Interviewer: The target is the DUF695 domain-containing protein from Atheliaceae.
Target sequence: MSFDPLPEHLMPVPGTRILPPVLHYGYAVPLDRIMSLDVLRPTPKRASPSTFLIARTVRQASEWLQENVFKARVVTATVMDDQAKFVFSLYTNYTAEERNGRADVCAVEEKVRDWLSTEGVDMEAKWYVDGDDWYWRWATASR
Starting nanobody: DVQLVESGGGLVQPGGSLRLSCAASESYLEFMTIAWYRQGPGEQRELVAVIKTNGKTEYADSVKGRFTISRDNAKNMVYLLMSNLRPEDTAVYYCNRGLGLPWGQGTQVTVSS

Predicted complex (target, then binder):
Amino acid sequence: MSFDPLPEHLMPVPGTRILPPVLHYGYAVPLDRIMSLDVLRPTPKRASPSTFLIARTVRQASEWLQENVFKARVVTATVMDDQAKFVFSLYTNYTAEERNGRADVCAVEEKVRDWLSTEGVDMEAKWYVDGDDWYWRWATASR
Amino acid sequence: DVQLVESGGGLVQPGGSLRLSCAASESYLEFMTIAWYRQGPGEQRELVAVIKTNGKTEYADSVKGRFTISRDNAKNMVYLLMSNLRPEDTAVYYCNRGLGLPWGQGTQVTVSS
Repeated sequence: MSFDPLPEHLMPVPGTRILPPVLHYGYAVPLDRIMSLDVLRPTPKRASPSTFLIARTVRQASEWLQENVFKARVVTATVMDDQAKFVFSLYTNYTAEERNGRADVCAVEEKVRDWLSTEGVDMEAKWYVDGDDWYWRWATASR
Repeated sequence: DVQLVESGGGLVQPGGSLRLSCAASESYLEFMTIAWYRQGPGEQRELVAVIKTNGKTEYADSVKGRFTISRDNAKNMVYLLMSNLRPEDTAVYYCNRGLGLPWGQGTQVTVSS
């Protein structure tokens, strides 16, 4: 499930008791694309993929990309979608006011877009619902 | 498309306990964040408890200390153990795995003296 633009009711309002779901602004890549990375292919394929194997593989791929391709920390998360996807997250609906337009965020976006281009992927950034924090949440005490 | 089925509801006296179950027929619940909701007569559906993929749990203030959400990976089940039940816990209980996804039939819990 993705949005462009972010629905106004999903923006957090300071001081409210109930907080909206977390949404990521960024680039979501199908799991199949992540599982096909050359760095992961030397690993022997198993008879059936398990969700545990998938999660480990995605973590390994994310760490490898950050260390060898992006040379920067890039937030990744699973997202709610019809296909299993992972987002390279630039910011969330909770951090958008602070982070949108910052030079360091723009630099990360450029690195992600450059890598996607070398992988033959041409996509626009969108808002994606977080795979874990998809529900309206109780506000926690600040600090 | 994964269908979730709730079960384990019933009639119970105040102070009693029930364990609700959330099952899926074609998917592994252990890799999903599962939330329990409830809807009382004439009320809006409200979030009750959540178990995340990393095992962390969250609870509504009204049930904290009395309800426990848990996961059994071997049986592919998520449970809601309800203790010290009160009349205000009377509701249809639902589990869900995502924003905007269809609701199941639910399971009725009635707490009556």

Designer: Structures and outcomes here are all computed: each verdict rests on how a prediction model scores the interface, not on a laboratory measurement.

Interviewer: Trial 1 makes M32T + G98S, one mutation in CDR1 and one in CDR3. What happens?

Designer: The pair comes out ahead in the prediction and becomes the incumbent. M32 has no steady contact with the target, and G98 only grazes the target's M80 and W134. Afterwards, T32 and S98 both rest against M80. Nearby, the binder's F31 gains the target's L31, and T33 gains hydrogen bonds to the backbone of G131 and D132. Small side chains may simply let this loop sit closer, though the two mutations aren't separated.

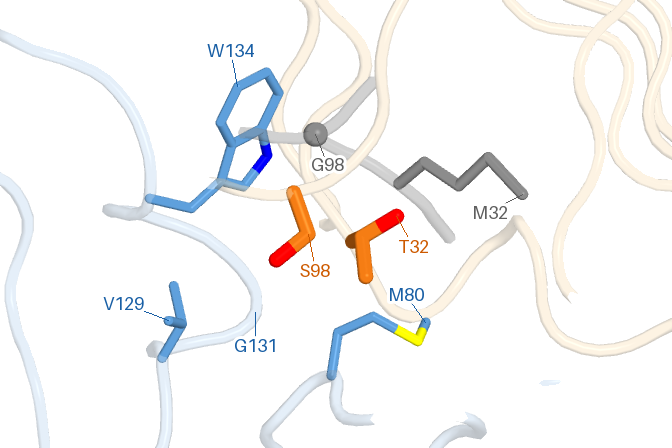
M32T + G98S, with the old side chains in gray, the new ones in orange and the target's M80, V129, G131 and W134 in blue. Each close-up shows one of several predicted models, with close polar atoms joined by dashes; some don't hold up in repeat predictions, and the text doesn't count them.

Interviewer: Trial 2 puts in two tyrosines, T33Y + V50Y, in CDR1 and CDR2.

Designer: It is strongly disfavored by the calculation, so the incumbent stays. T33 is a busy residue: its side chain hydrogen-bonds to the target's D132, its backbone bonds to G131 and W134, and it also touches Y135. V50 lies against Y135 too. With both tyrosines in place, the model finds no placement it trusts, so there are no new contacts to compare. Bulk is a likely problem where two small residues fitted, but which tyrosine matters more is unknown.

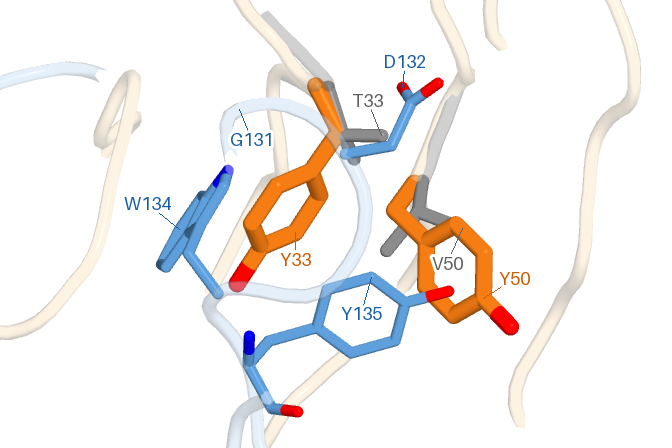
T33Y + V50Y laid onto the earlier design's pose, near the target's G131, D132, W134 and Y135.

Interviewer: Trial 3 stays in CDR1 with Y28F + T32K. The first removes only a hydroxyl; the second adds a charge.

Designer: That falls far behind in the prediction, and neither mutation is kept. In the incumbent, Y28 touches the target's L31 and A84 and hydrogen-bonds to D32, while T32 sits on M80. F28 and K32 hold no steady contact, and the whole binder shifts, costing T33 its bonds to the backbone of G131 and D132. Phenylalanine cannot replace the tyrosine's side-chain hydrogen bond, which may contribute, but the lysine could be equally to blame.

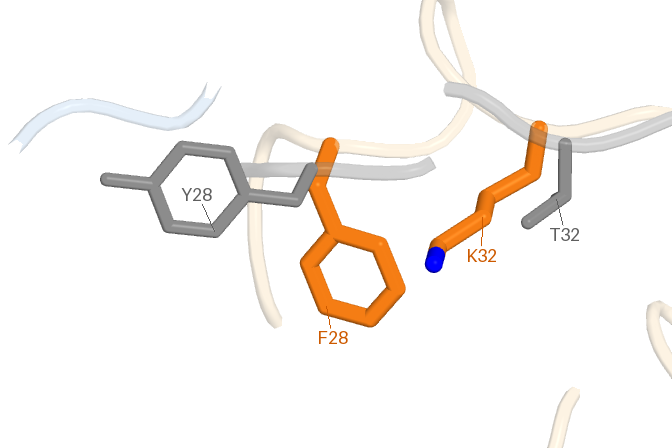
Y28F + T32K, with the old binder laid onto the new pose and no target residue close enough to be drawn.

Interviewer: Trial 4 tries serine at the same place: Y28S, with N96Q in CDR3.

Designer: This one is disfavored by the calculation, plainly rather than drastically, and the incumbent stands. S28 reaches nothing steadily, so the contacts with the target's L31, A84 and D32 are gone. Q96 still lies on W134, as N96 did. The pose moves again: T33 picks up W134 and L47 picks up R137, but T33 loses its bonds to the backbone of G131 and D132. Serine is probably too short to replace the tyrosine's ring.

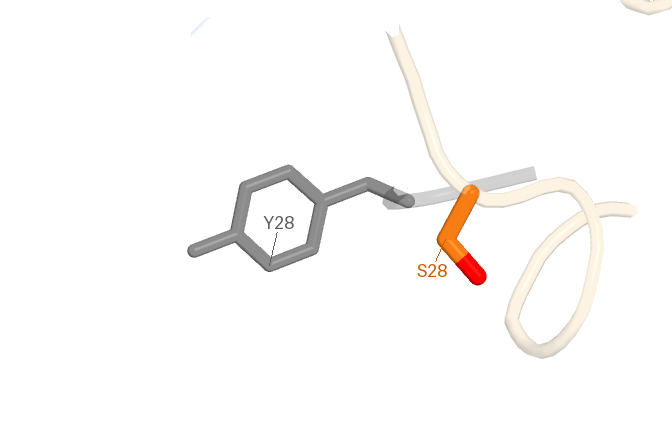
Y28S, with the old binder laid onto the new pose and no target residue close enough to be drawn.

Interviewer: Trial 5 returns to T33, this time with T33I + G100E. Isoleucine is closer to threonine in size.

Designer: Even so, it comes out far behind, and the incumbent is unchanged. The model reaches no dependable pose, so only the old contacts can be described: T33's bonds to the target's G131, D132 and W134, and G100's light brush with M1 from CDR3. Isoleucine has no hydroxyl, so it cannot make the side-chain hydrogen bonds to D132; that may be part of the cost. The glutamate's share is unresolved.

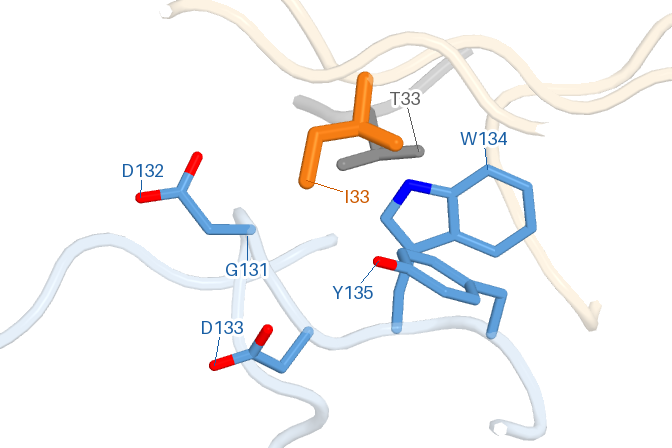
T33I beside the target's G131, D132, D133, W134 and Y135.

Interviewer: Trial 6 is broader: K52R in CDR2, plus R97Y + L99F + G100L in CDR3.

Designer: The set is favored by the calculation, and all four mutations are carried forward. R52 keeps K52's salt bridge with the target's D133 and adds contact with D132 and a hydrogen bond to Y135. Y97 repeats what R97 did, touching M80 and bonding to W134 through its backbone. F99 keeps L10, P21 and V129 and adds F3, W134 and W136, while L100 covers M1, F3 and V129. There are losses: E58's hydrogen bond to Y135 and S98's contact with M80. The larger nonpolar surface in CDR3 probably helps, but no single mutation can claim the gain.

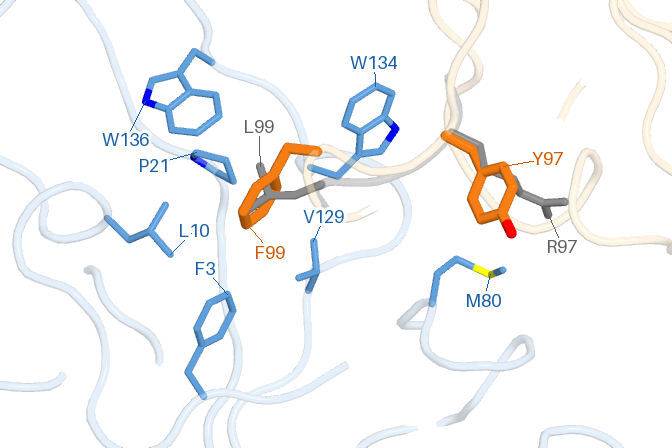
L99F and R97Y among the target's F3, L10, P21, M80, V129, W134 and W136.

Interviewer: Trial 7 combines Y28F with A35F, both in CDR1.

Designer: The prediction puts it far behind, and the incumbent remains. Here Y28 leans on the target's M80 and Q83, and A35 on W134. The variant gets no reliable pose, so its contacts can't be read. A35 is small, and a phenylalanine there may be too large, but Y28F changes at the same time, leaving the cause open.

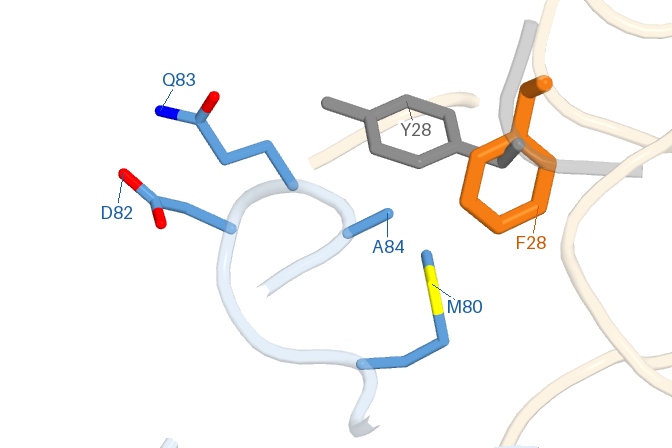
Y28F laid onto the earlier design's pose, near the target's M80, D82, Q83 and A84.

Interviewer: Trial 8 adds a hydroxyl in CDR1 and removes one in CDR3: F31Y + S98A.

Designer: It is heavily disfavored by the calculation, so both are dropped. F31 touches the target's L31, I54 and A84; Y31 keeps only L31. A98 grazes W134 just as S98 did. Farther off, R52 loses D132, F99 loses F3 and L100 loses V129. The added polar group may suit that nonpolar patch poorly, though the contacts hardly account for so large a drop.

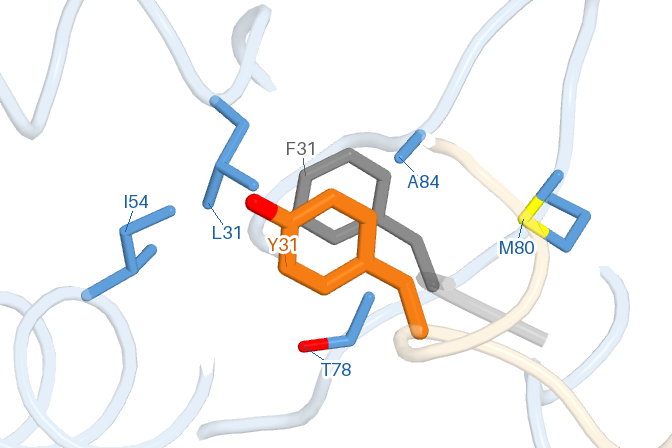
F31Y near the target's L31, I54, T78, M80 and A84.

Interviewer: Trial 9 goes large in CDR3, with S98W + L101Y.

Designer: The result comes out behind, and the incumbent holds. W98 gains real contact, with the target's M1, V129 and W134, where S98 only skims W134. Position 101 has no steady contact before or after. Meanwhile the neighboring L100 loses V129, so the bulky tryptophan may be crowding it. More contact at one position doesn't guarantee a better prediction.

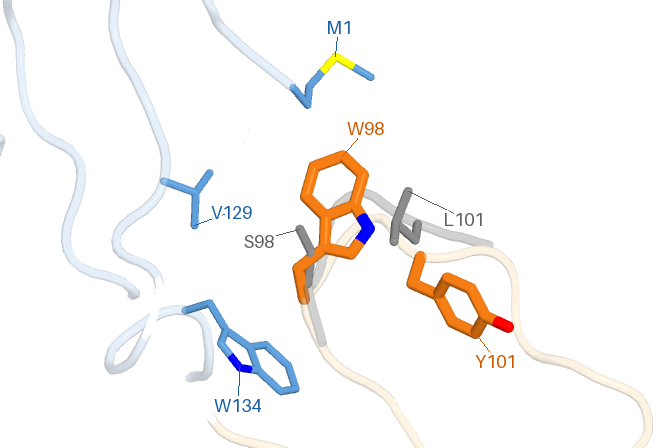
S98W + L101Y beside the target's M1, V129 and W134.

Interviewer: Trial 10 swaps aromatic and nonpolar residues in CDR3: Y97F + L100W.

Designer: The calculation shows essentially no change, so the incumbent is kept. F97 preserves both the contact with the target's M80 and the backbone hydrogen bond to W134, which suggests that Y97's hydroxyl isn't needed. W100 gives up F3, gains M80, and stays on M1 and V129. Both replacements keep a large, mostly nonpolar side chain.

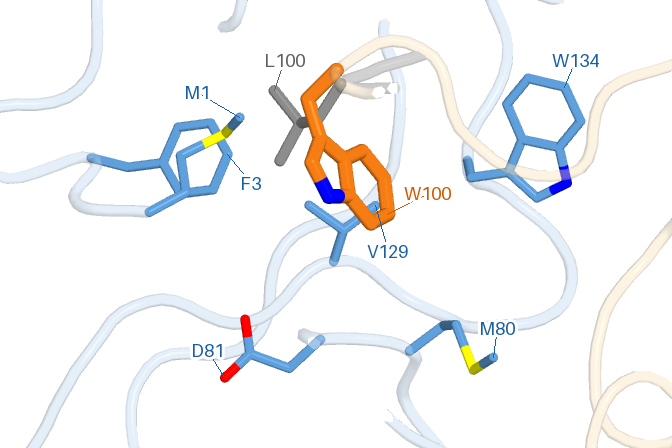
L100W near the target's M1, F3, M80, D81, V129 and W134.

Interviewer: Trial 11 changes four positions: E30A + T33P in CDR1, T53A in CDR2 and Y97R in CDR3.

Designer: It lands far behind in the prediction, and none of the four survives. E30 only brushes the target's T51 and I54, but T33 and T53 both hydrogen-bond to D132 through side chain and backbone, and Y97 sits on M80. The variant's pose isn't trustworthy. Proline and alanine lack the threonines' hydroxyls, so lost hydrogen bonding to D132 is a plausible reason, though not a proven one.

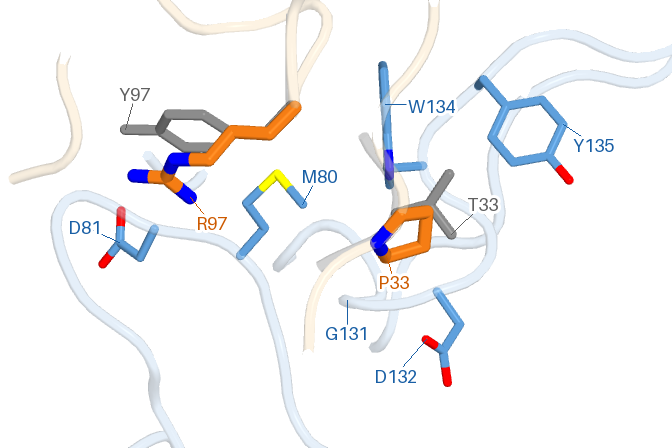
T33P and Y97R near the target's M80, D81, G131, D132, W134 and Y135.

Interviewer: Trial 12 has E30I in CDR1 and L101A in CDR3.

Designer: This is favored by the calculation, and the pair joins the incumbent. E30 barely meets the target, whereas I30 settles on T51. Position 101 stays out of steady contact. Around them, Y28 gains the target's I54, F31 gains A55, and E58 recovers its hydrogen bond to Y135. Replacing a charge with a nonpolar side chain probably suits this side of the interface, but L101A hasn't been tested separately.

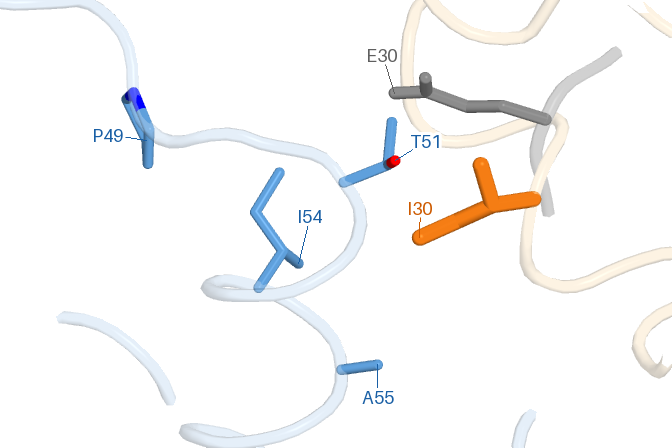
E30I beside the target's P49, T51, I54 and A55.

Interviewer: Trial 13 restores two starting residues, T32M + F99L. Does the incumbent still need the replacements?

Designer: Apparently it needs at least one, because the reversal comes out behind and is not adopted. M32 keeps the target's M80 but loses G131. L99 holds L10, P21 and V129 and regains F3, yet loses W134 and W136. Y28 also loses D32 and A84, and F31 loses T78. A flat aromatic ring probably suits the two tryptophans better than leucine does, with T32M as a confounder.

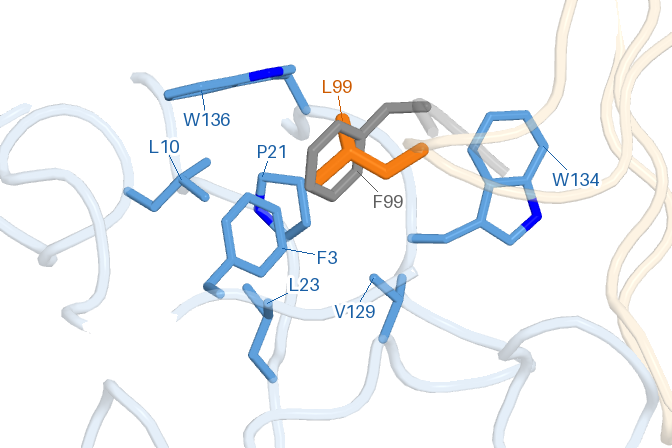
F99L among the target's F3, L10, P21, L23, V129, W134 and W136.

Interviewer: Trial 14 reverts more: I30E + T32M + S98G + F99L.

Designer: It is disfavored too, leaving the incumbent in place. E30 and M32 now only skim the target's T51 and M80, G98 grazes W134, and L99 keeps just P21 and V129. Y28 loses L31, D32 and I54. T33 gains W134 and A60 gains W138, without rescuing the score. Less nonpolar contact is the likely theme, spread over several positions.

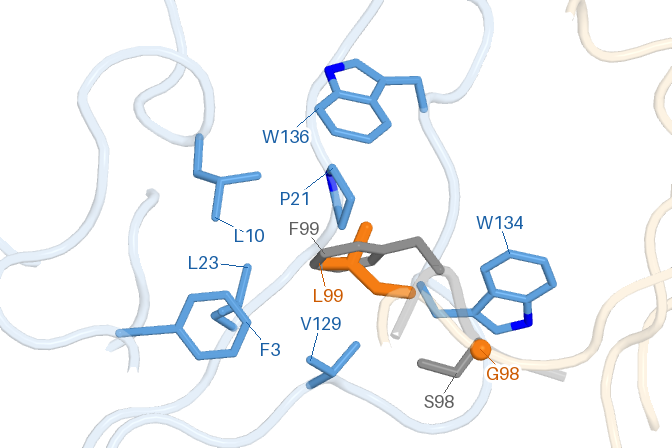
F99L and S98G near the target's F3, L10, P21, L23, V129, W134 and W136.

Interviewer: Trial 15 pairs S27I with A35Q, both in CDR1.

Designer: The pair comes out behind, so neither is kept. Locally it looks like a gain: I27 reaches the target's M80, where S27 only brushed T51, and Q35 touches Y135 as well as W134. But Y28 loses L31, A84 and its hydrogen bond to D32. That loss may outweigh the additions; which mutation causes it isn't clear.

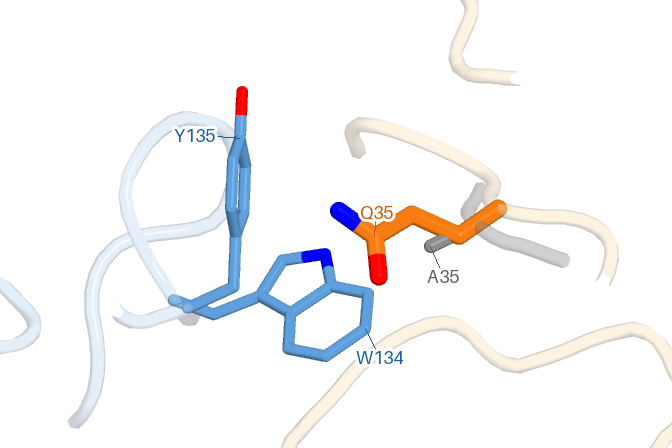
A35Q beside the target's W134 and Y135.

Interviewer: Trial 16 places valine at two CDR1 positions, F31V + A35V.

Designer: The prediction barely distinguishes it from the incumbent, which stays. V31 retains the target's I54 but gives up L31, A55 and T78. V35 keeps W134 and adds Y135, and N73 in the framework gains a hydrogen bond to T51, while E58 loses its bond to Y135. Gains may be offsetting losses. Valine is at least nonpolar, like the phenylalanine it replaces.

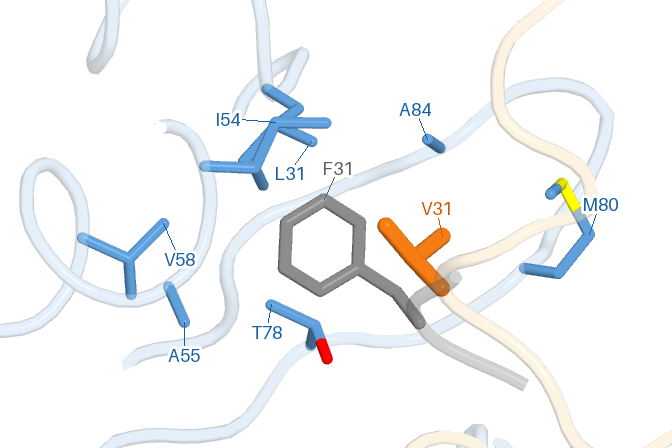
F31V near the target's L31, I54, A55, V58, T78, M80 and A84.

Interviewer: Trial 17 makes I30H + E58V + S98Y + F99I, across all three CDRs.

Designer: It drops far behind, and the incumbent is untouched. Some contacts improve: H30 hydrogen-bonds to the target's T51, and Y98 bonds to the backbone of M1 and M80. But V58 exchanges a hydrogen bond to Y135 for contact with W138, I99 loses L10, W134 and W136, and Y28 loses L31, D32 and I54. Losing the aromatic ring at 99 probably hurts, though four simultaneous changes prevent a firm assignment.

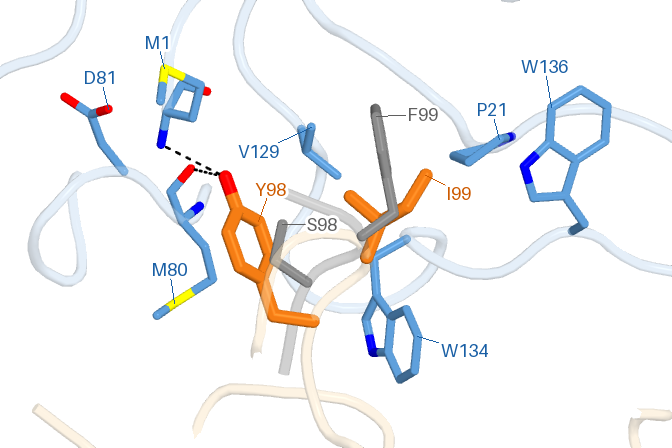
F99I and S98Y near the target's M1, P21, M80, D81, V129, W134 and W136.

Interviewer: Which design finishes as the overall best?

Designer: The one from trial 12, carrying E30I, M32T, K52R, R97Y, G98S, L99F, G100L and L101A. It comes out far ahead of the starting nanobody in the prediction.
Final nanobody: DVQLVESGGGLVQPGGSLRLSCAASESYLIFTTIAWYRQGPGEQRELVAVIRTNGKTEYADSVKGRFTISRDNAKNMVYLLMSNLRPEDTAVYYCNYSFLAPWGQGTQVTVSS

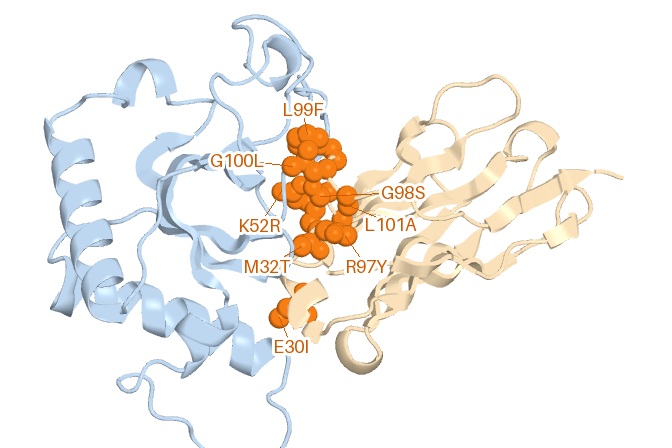
The whole final complex, with the target in pale blue, the binder in pale orange and the side chains that differ from the start as orange spheres.

Interviewer: What does this target want from a binder?

Designer: The predictions favor polar and positive groups facing its acidic loop. T33 and T53 hydrogen-bond to the target's D132, and R52 pairs with D133. Every replacement tried at 33 falls far behind, always in company, so a small residue with a hydroxyl is the safest choice there.

CDR3 wants nonpolar bulk in the right places. Phenylalanine at 99 meets W134 and W136, and designs with leucine or isoleucine there trail, again alongside other changes. Position 100 accepts leucine or tryptophan, and 97 accepts tyrosine or phenylalanine. Position 98 is less clear: serine is in the best design, while glycine, alanine, tryptophan and tyrosine all appear in weaker combinations.

In CDR1, keep Y28, which combines ring contacts with a hydrogen bond to D32. Keep 31 nonpolar: valine is tolerated, while tyrosine appears in a much weaker pair. Isoleucine is favored at 30 and threonine at 32, though neither is isolated. At 35, alanine or valine works; phenylalanine and glutamine sit in losing pairs.

Above all, avoid judging a mutation by its own new contacts. Several variants gain some locally and still come out behind as contacts elsewhere disappear.